The target is U-scoloptoxin(16)-Er1a from Ethmostigmus rubripes.

Target sequence: AEGVKKAGQHKDAELCLGSDGLGHRLDEFWYNDDMCQRFLCFKDDEGIMYEQIANCPIAIAEGDCTLKPGTKGHYPDCCPAVECPPEDQKKRKFKRKCFLVNILTTLLTKLVKNLKKNQQ

Starting antibody Fv, with its heavy (H:) and light (L:) chains each numbered sequentially: VH: EVQLVQSGAEVKKPGESLKISCKGSGYTSTDSQFGWVRQMPGKGLEWMGMILESLNIIYYSEKFKVQVTISADKSISTAYLQWSSLKASDTAMYYCARASDTNFRALAYWGQGTLVTVSS VL: DIVMTQTPLSLSVTPGQPASISCRSSQSLGSSNNPAMLHWYLQKPGQSPQLLIYEASNRFSGVPDRFSGSGSGTDFTLKISRVEAEDVGVYYCMQSRGSKFTFGQGTKVEIK

Backbone model:
């Protein structure tokens, strides 16, 4: 999820006052690792400063997927993640299954034809 | 999960006005960022601008600043791109795009595009 | 505005061979200690663009691991370790530093 709000006014006009109460340089990230958040201040064409907050997405594991907790560190590594089986693995299983069915069908068809020919 | 559905193709004459739309779904953030991207026939991608929907803050590429109007209706999660007077050179594909859940500054989700044709 | 310059503008690749695309910015997109605000997109024929790599080196969800990104400052590279038929299309870099974004010119990748 994303968030943006107007930044507070810092005493130093070159700095952005973050929601943490500290001054930060424009276009440089800072982090809250406890909440797994990343922050950035930017300035618009009129000189107004904004604080943009990156939050972890909501993670819900479904089907064959699993929910993996985040690693220690900065956003986004500390976010929980959904890991799913590779799509290529699913395609290979389907392709192999279809191949085997086709071979069996072909062999059974030939066998039935041969049995019918041996009967008068 | 995130979907951006754009309004349908348009055939217009020079001098006519036009407003195209992009409706988003599948996200819960109130701080939506909708960007607009132009692709002229056979050409590359051009960033036109974006809207920070929750704050009604709009950023334009300098090239497009006086040529188009970007707006949004937050109550229906819809962003708009508008011309007051179309020119033949406005013939192009127009995409809307939205930032990813993990990085608000990367355009991760894209609409299907709206083809605008302006001819005599 | 920050100007983004891609090289080459066109690339023909034999299937299974590697490909490499360069993107250079007119201003730094981040220090060596911060993620760079540089992203890579693929637009397959007849489709909308799709995000491949964000912040120079992070693969977006669902992107095959044959795609990798690297670089910092002003010089960035997208590599495809083994090009497949589904990888054809136009590749774009995009910078998102500050309040205004810009795309590179695009690199068309074709199968030989």
């Amino acid at each position: 999820a994303e968030g943006v709000k107007k930044a507070g006014q810092h005493k130093d006009a070159e700095l952005c006052l973050g929601s943490d109460g500290l001054g930060h340089r424009l276009d440089e990230f800072w982090y809250n690792d406890d909440m797994c958040q990343r922050f950035l201040c930017f300035k618009d064409d009129e000189g107004i400063m904004y604080e943009q907050i990156a939050n972890c997405p909501i993670a819900i594991a479904e089907g064959d997927c699993t929910l993996k907790p985040g690693t220690k560190g900065h956003y986004p590594d500390c976010c929980p993640a959904v890991e799913c089986p590779p799509e290529d693995q699913k395609k290979r299983k389907f392709k192999r299954k279809c191949f085997l069915v086709n071979i069996l069908t072909t062999l059974l068809t030939k066998l039935v034809k041969n049995l019918k020919k041996n009967q008068q | 999960e995130v979907q951006l559905v754009q309004s349908g193709a348009e055939v217009k004459k020079p001098g006519e006005s036009l407003k195209i739309s992009c409706k988003g779904s599948g996200y819960t953030s109130t701080d939506s960022q909708f960007g607009w991207v132009r692709q002229m026939p056979g050409k590359g991608l051009e960033w036109m601008g974006m809207i920070l929907e929750s704050l009604n803050i709009i950023y334009y590429s300098e090239k497009f600043k006086v040529q188009v109007t970007i707006s949004a209706d937050k109550s229906i999660s819809t962003a708009y791109l508008q011309w007051s007077s179309l020119k033949a050179s406005d013939t192009a594909m127009y995409y809307c795009a939205r930032a990813s859940d993990t990085n608000f500054r990367a355009l991760a989700y894209w609409g299907q595009g709206t083809l605008v044709t302006v001819s005599s | 505005d920050i100007v983004m310059t891609q090289t080459p503008l066109s690339l023909s690749v034999t299937p299974g061979q590697p490909a490499s695309i360069s993107c250079r910015s007119s201003q730094s997109l981040g220090s060596s200690n911060n993620p760079a605000m540089l992203h890579w997109y693929l637009q397959k024929p007849g489709q909308s663009p799709q995000l491949l790599i964000y912040e120079a080196s992070n693969r977006f969800s669902g992107v095959p691991d044959r795609f990798s990104g690297s670089g910092s400052g002003t010089d960035f590279t997208l590599k495809i370790s083994r090009v497949e038929a589904e990888d054809v299309g136009v590749y774009y870099c995009m910078q998102s530093r500050g309040s205004k974004f810009t795309f590179g010119q695009g690199t068309k990748v074709e199968i030989k």

All structures and changes in binding described here are computational predictions, not measurements.

The first candidate carries H:D31W in CDR-H1 and is a poorer predicted binder than the starting design. A small acid gives way to a large aromatic side chain, but neither antibody can be placed reliably on the target, so no contact explains the loss. The mutation is dropped.

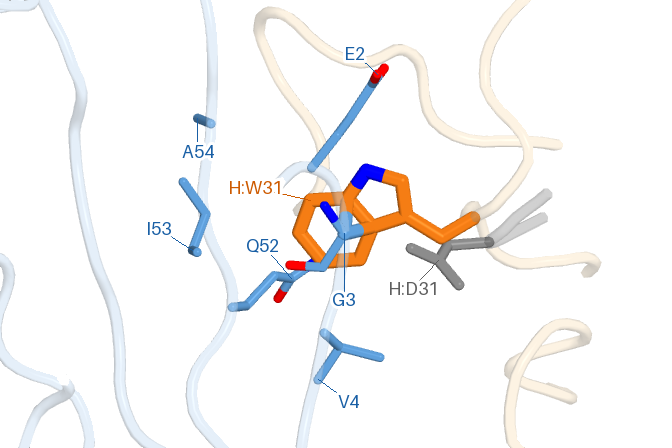
H:D31W near target Glu2, Val4 and Gln52, with the old binder overlaid on the new pose, the old side chain in gray, the new one in orange and target residues in blue. Throughout, dashed lines are the polar contacts of just the one model drawn; the description keeps to bonds found in a majority of the models.

With H:A99Y in CDR-H3, predicted binding stays about the same. The tyrosine finds no lasting partner on the target, which may be why its added ring brings nothing, and the starting design is retained.

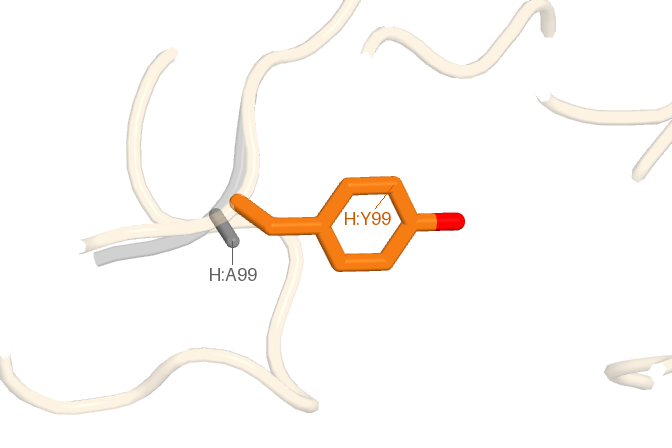
H:A99Y in overlay, with no target residue near enough to be drawn.

Pairing H:Q33T in CDR-H1 with H:T102D in CDR-H3 is expected to hurt. One mutation shortens a polar side chain and the other adds a negative charge. Their effects cannot be separated, the binding geometry is uncertain, and the pair is set aside.

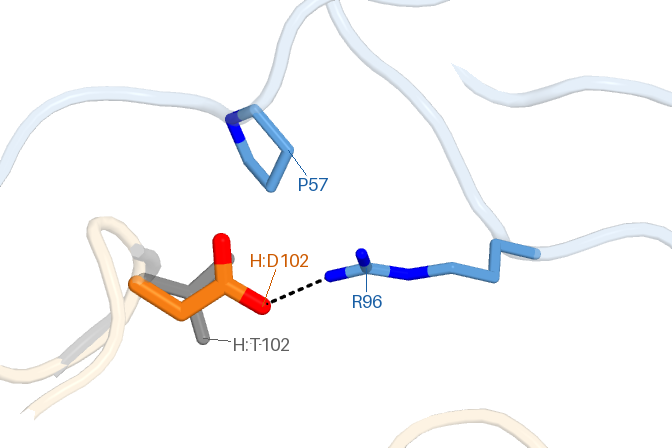
H:T102D in overlay, with target Pro57 and Arg96.

The next candidate, H:F104Y in CDR-H3, is predicted to bind worse than the starting design. The added hydroxyl could be costly to bury without a hydrogen-bond partner, although there is no dependable pose in which to check this. The phenylalanine stays.

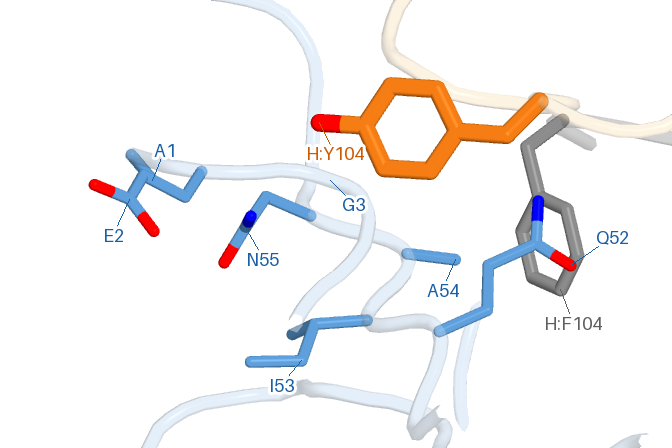
H:F104Y beside target Ala1 to Gly3 and Gln52 to Asn55.

Combining H:R105N in CDR-H3 with L:K100Y in CDR-L3 gives a poorer predicted binder. Each mutation removes a positive charge, but the placement is too uncertain to tie the loss to a particular interaction. Both basic residues are kept.

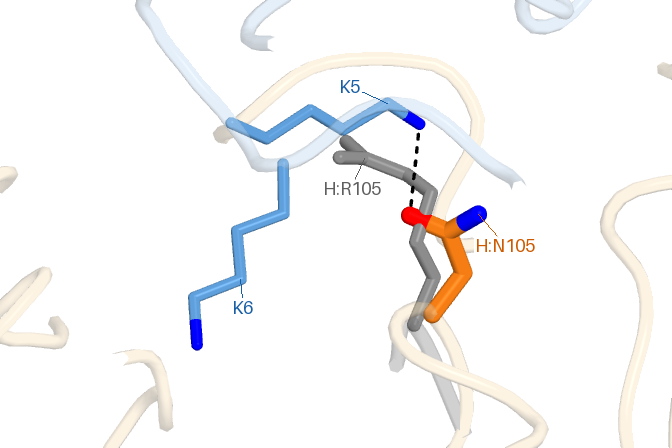
H:R105N in overlay, with target Lys5 and Lys6.

Together, H:Q33R in CDR-H1 and H:L52F and H:E53P in CDR-H2 are expected to hurt. They add bulk, make the net charge more positive and constrain the backbone. No trustworthy contacts show which of these matters, and none of the three is adopted.

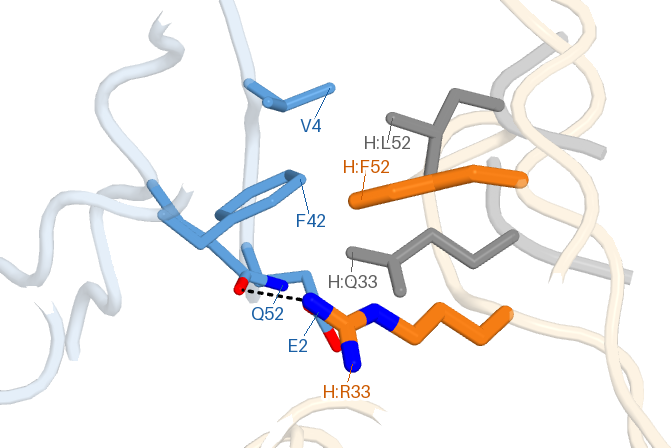
H:L52F and H:Q33R with target Glu2, Val4, Phe42 and Gln52.

On its own, H:T102E leaves predicted binding essentially unchanged. The antibody lacks a settled pose with either threonine or the longer, acidic glutamate in CDR-H3, and the starting design remains the best design so far.

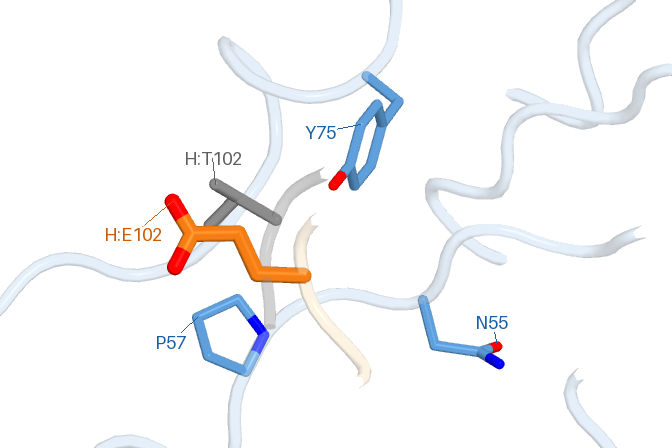
H:T102E with target Asn55, Pro57 and Tyr75.

A candidate with H:Y59R in CDR-H2 and H:N103Q and H:F104L in CDR-H3 is predicted to bind about as well as the starting design. It gives up two aromatic rings, gains a charge and lengthens an amide. Its contacts are unresolved, the individual effects may be small or may cancel, and it is not carried forward.

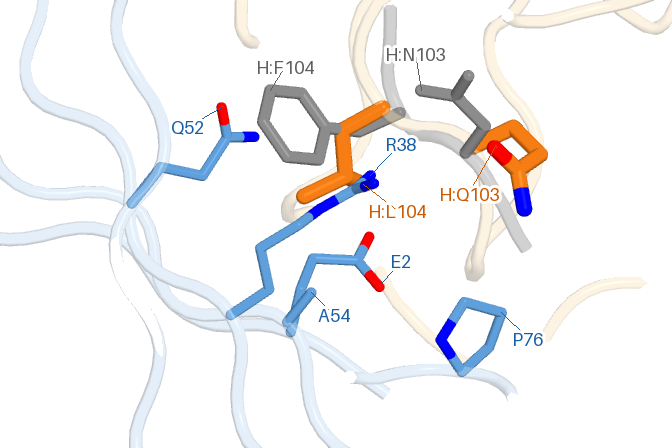
H:F104L and H:N103Q in overlay, with target Glu2, Arg38, Gln52 and Ala54.

Introducing H:T28A in CDR-H1 with H:T102V in CDR-H3 yields a poorer predicted binder. Both mutations replace a hydroxyl-bearing side chain with a nonpolar one. Without a reliable pose the cause stays open, and both threonines are retained.

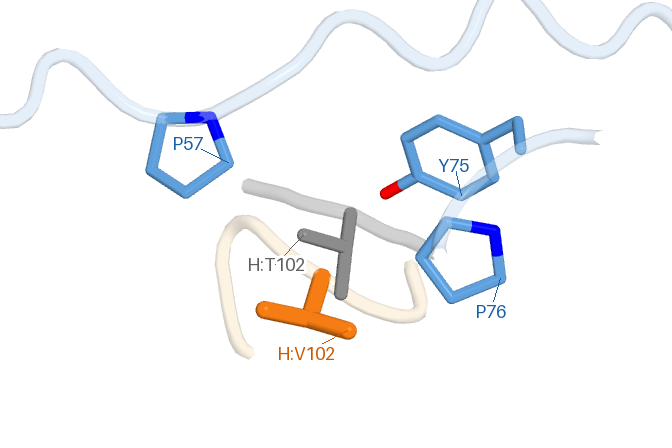
H:T102V with target Pro57, Tyr75 and Pro76.

The neighbouring mutations H:D101P and H:T102D are expected to make little difference. They move an acid one position along CDR-H3 and probably stiffen the loop, yet the placement remains unsettled. The starting design is still the best design so far.

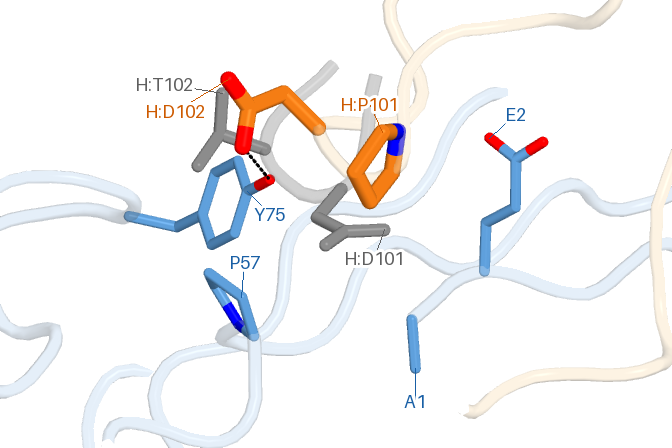
H:D101P and H:T102D with target Ala1, Glu2, Pro57 and Tyr75.

The next candidate joins H:T102D to L:S32E and L:M37F in CDR-L1 and is predicted to bind better. A credible pose now emerges where there was none. L:Phe37 rests against target Asp27, Phe29 and Leu40, H:Asp102 forms a backbone hydrogen bond to target Tyr75, and L:Glu32 has no persistent contact. A rigid ring plausibly suits that partly hydrophobic patch better than a flexible methionine, though no single mutation can be credited. All three pass into the new best design so far.

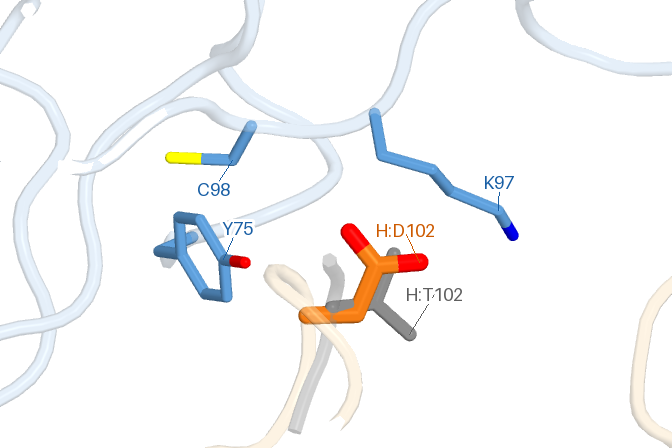
H:T102D in overlay, with target Tyr75, Lys97 and Cys98.

Adding H:Q33T in CDR-H1 and H:S54D in CDR-H2 is expected to help. Previously, H:Gln33 only grazes target Val4 and Gln52, and H:Ser54 only brushes Val4. Now H:Thr33 makes no consistent contact, while H:Asp54 lies against target Glu2 and hydrogen-bonds to the backbone of Val4. Elsewhere, H:Tyr59 gains a hydrogen bond to target Asp44. Aspartate is a good acceptor for exposed backbone amides and may help secure the target's N-terminal segment, but its share of the gain is not isolated. Both mutations are carried forward.

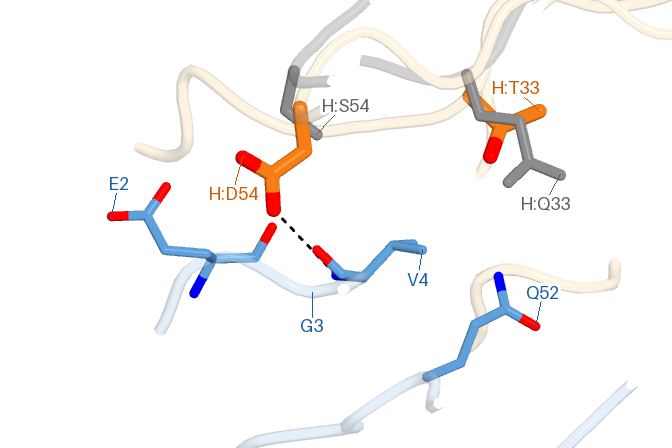
H:S54D and H:Q33T with target Glu2, Gly3, Val4 and Gln52.

With L:E32S and L:F37L in CDR-L1 and L:G98Y in CDR-L3, the antibody is predicted to bind far worse than the best design so far. Its defined pose disappears. Leucine may fail to replace the ring of L:Phe37 against target Asp27, Phe29 and Leu40, and tyrosine may crowd the spot where L:Gly98 lightly touches target Asp27 and Phe42. L:Glu32 has no stable contact to lose, though an indirect role is possible. All three mutations are discarded.

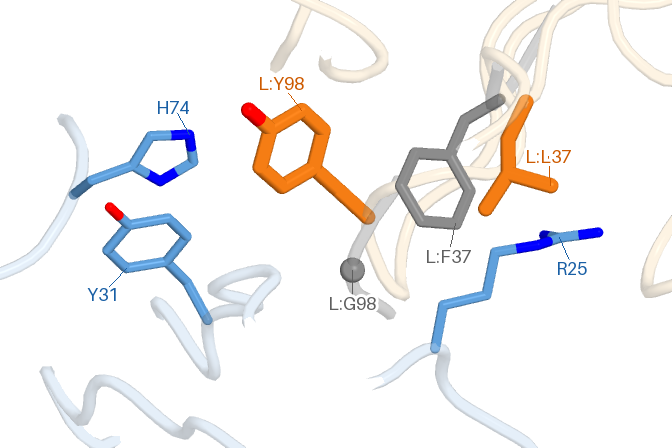
L:F37L and L:G98Y in overlay, with target Arg25, Tyr31 and His74.

The mutation L:R97K in CDR-L3 has no clear effect on predicted binding. Lysine still lies against target Asp27 but lacks arginine's salt bridge to it. The pose also shifts: H:Glu1 meets target Thr105 and hydrogen-bonds to Thr109, H:Gln3 touches Thr109, and H:Glu62 is no longer close to the like charge of target Asp45. These changes may offset the lost bridge. The arginine is kept.

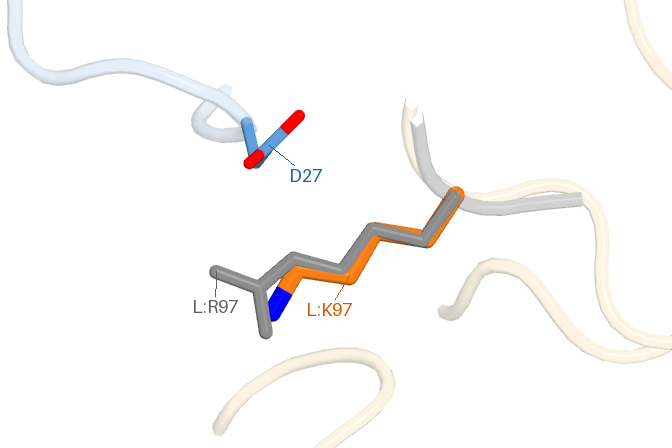
L:R97K in overlay, with target Asp27.

The reversion H:D102T in CDR-H3 produces a better predicted binder and is adopted. Threonine keeps the backbone hydrogen bond to target Tyr75 and also nestles against Pro57 and Tyr75, while the close approach of H:Glu62 to target Asp45 is relieved. In this pose, a small neutral side chain probably suits those two rings better than a carboxylate does. The earlier gain involving H:Asp102 may therefore owe more to the light-chain mutations that accompany it.

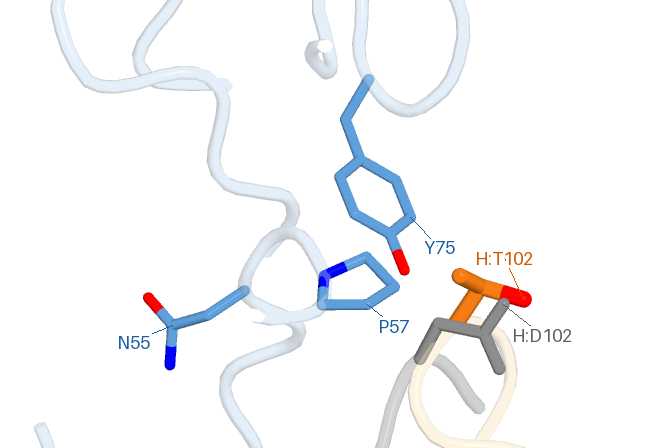
H:D102T with target Asn55, Pro57 and Tyr75.

This candidate is the best overall and is predicted to bind far better than the starting design, with moderate confidence in its modelled interface. It differs from the start by H:Q33T, H:S54D, L:S32E and L:M37F.

Final sequence: VH: EVQLVQSGAEVKKPGESLKISCKGSGYTSTDSTFGWVRQMPGKGLEWMGMILEDLNIIYYSEKFKVQVTISADKSISTAYLQWSSLKASDTAMYYCARASDTNFRALAYWGQGTLVTVSS VL: DIVMTQTPLSLSVTPGQPASISCRSSQSLGSENNPAFLHWYLQKPGQSPQLLIYEASNRFSGVPDRFSGSGSGTDFTLKISRVEAEDVGVYYCMQSRGSKFTFGQGTKVEIK

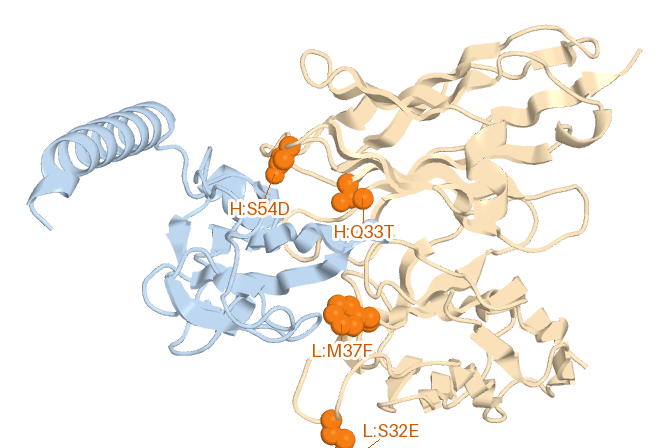
The whole final complex, with the target in pale blue, the binder in pale orange and the side chains that differ from the start as orange spheres.

The predictions favor a binder that covers the target's strands and adjoining loops with aromatic and aliphatic side chains. L:Phe37 sits on target Asp27, Phe29 and Leu40, with L:Pro35 also against Phe29. H:Leu52, H:Leu55 and H:Ile57 between them cover target Val4, Lys5, Phe42 and Tyr50. H:Tyr59 and L:Ser99 meet target Phe42 and Asp44, and H:Phe104 lies against target Gly3 and Gln52 to Ala54. Beside target Pro57 and Tyr75, the small, neutral H:Thr102 is preferred.

Around this packing, the modelled interface uses matched polar groups. H:Asp54 hydrogen-bonds to the backbone of target Gly3 and Val4, H:Tyr59 to target Asp44, and H:Arg105 to target Gln52. Salt bridges join L:Glu55, L:Arg97 and L:Lys100 to target Arg38, Asp27 and Asp45, respectively, although most of these contacts are not tested individually.

The single mutations argue against aspartate in place of H:Thr102 and, less securely for want of a pose, against tyrosine for H:Phe104 or tryptophan for H:Asp31. Among the combinations, the predictions disfavor removing the charges of H:Arg105 and L:Lys100 together and, most strongly, the set that removes the L:Phe37 ring, enlarges L:Gly98 and returns L:Glu32 to serine.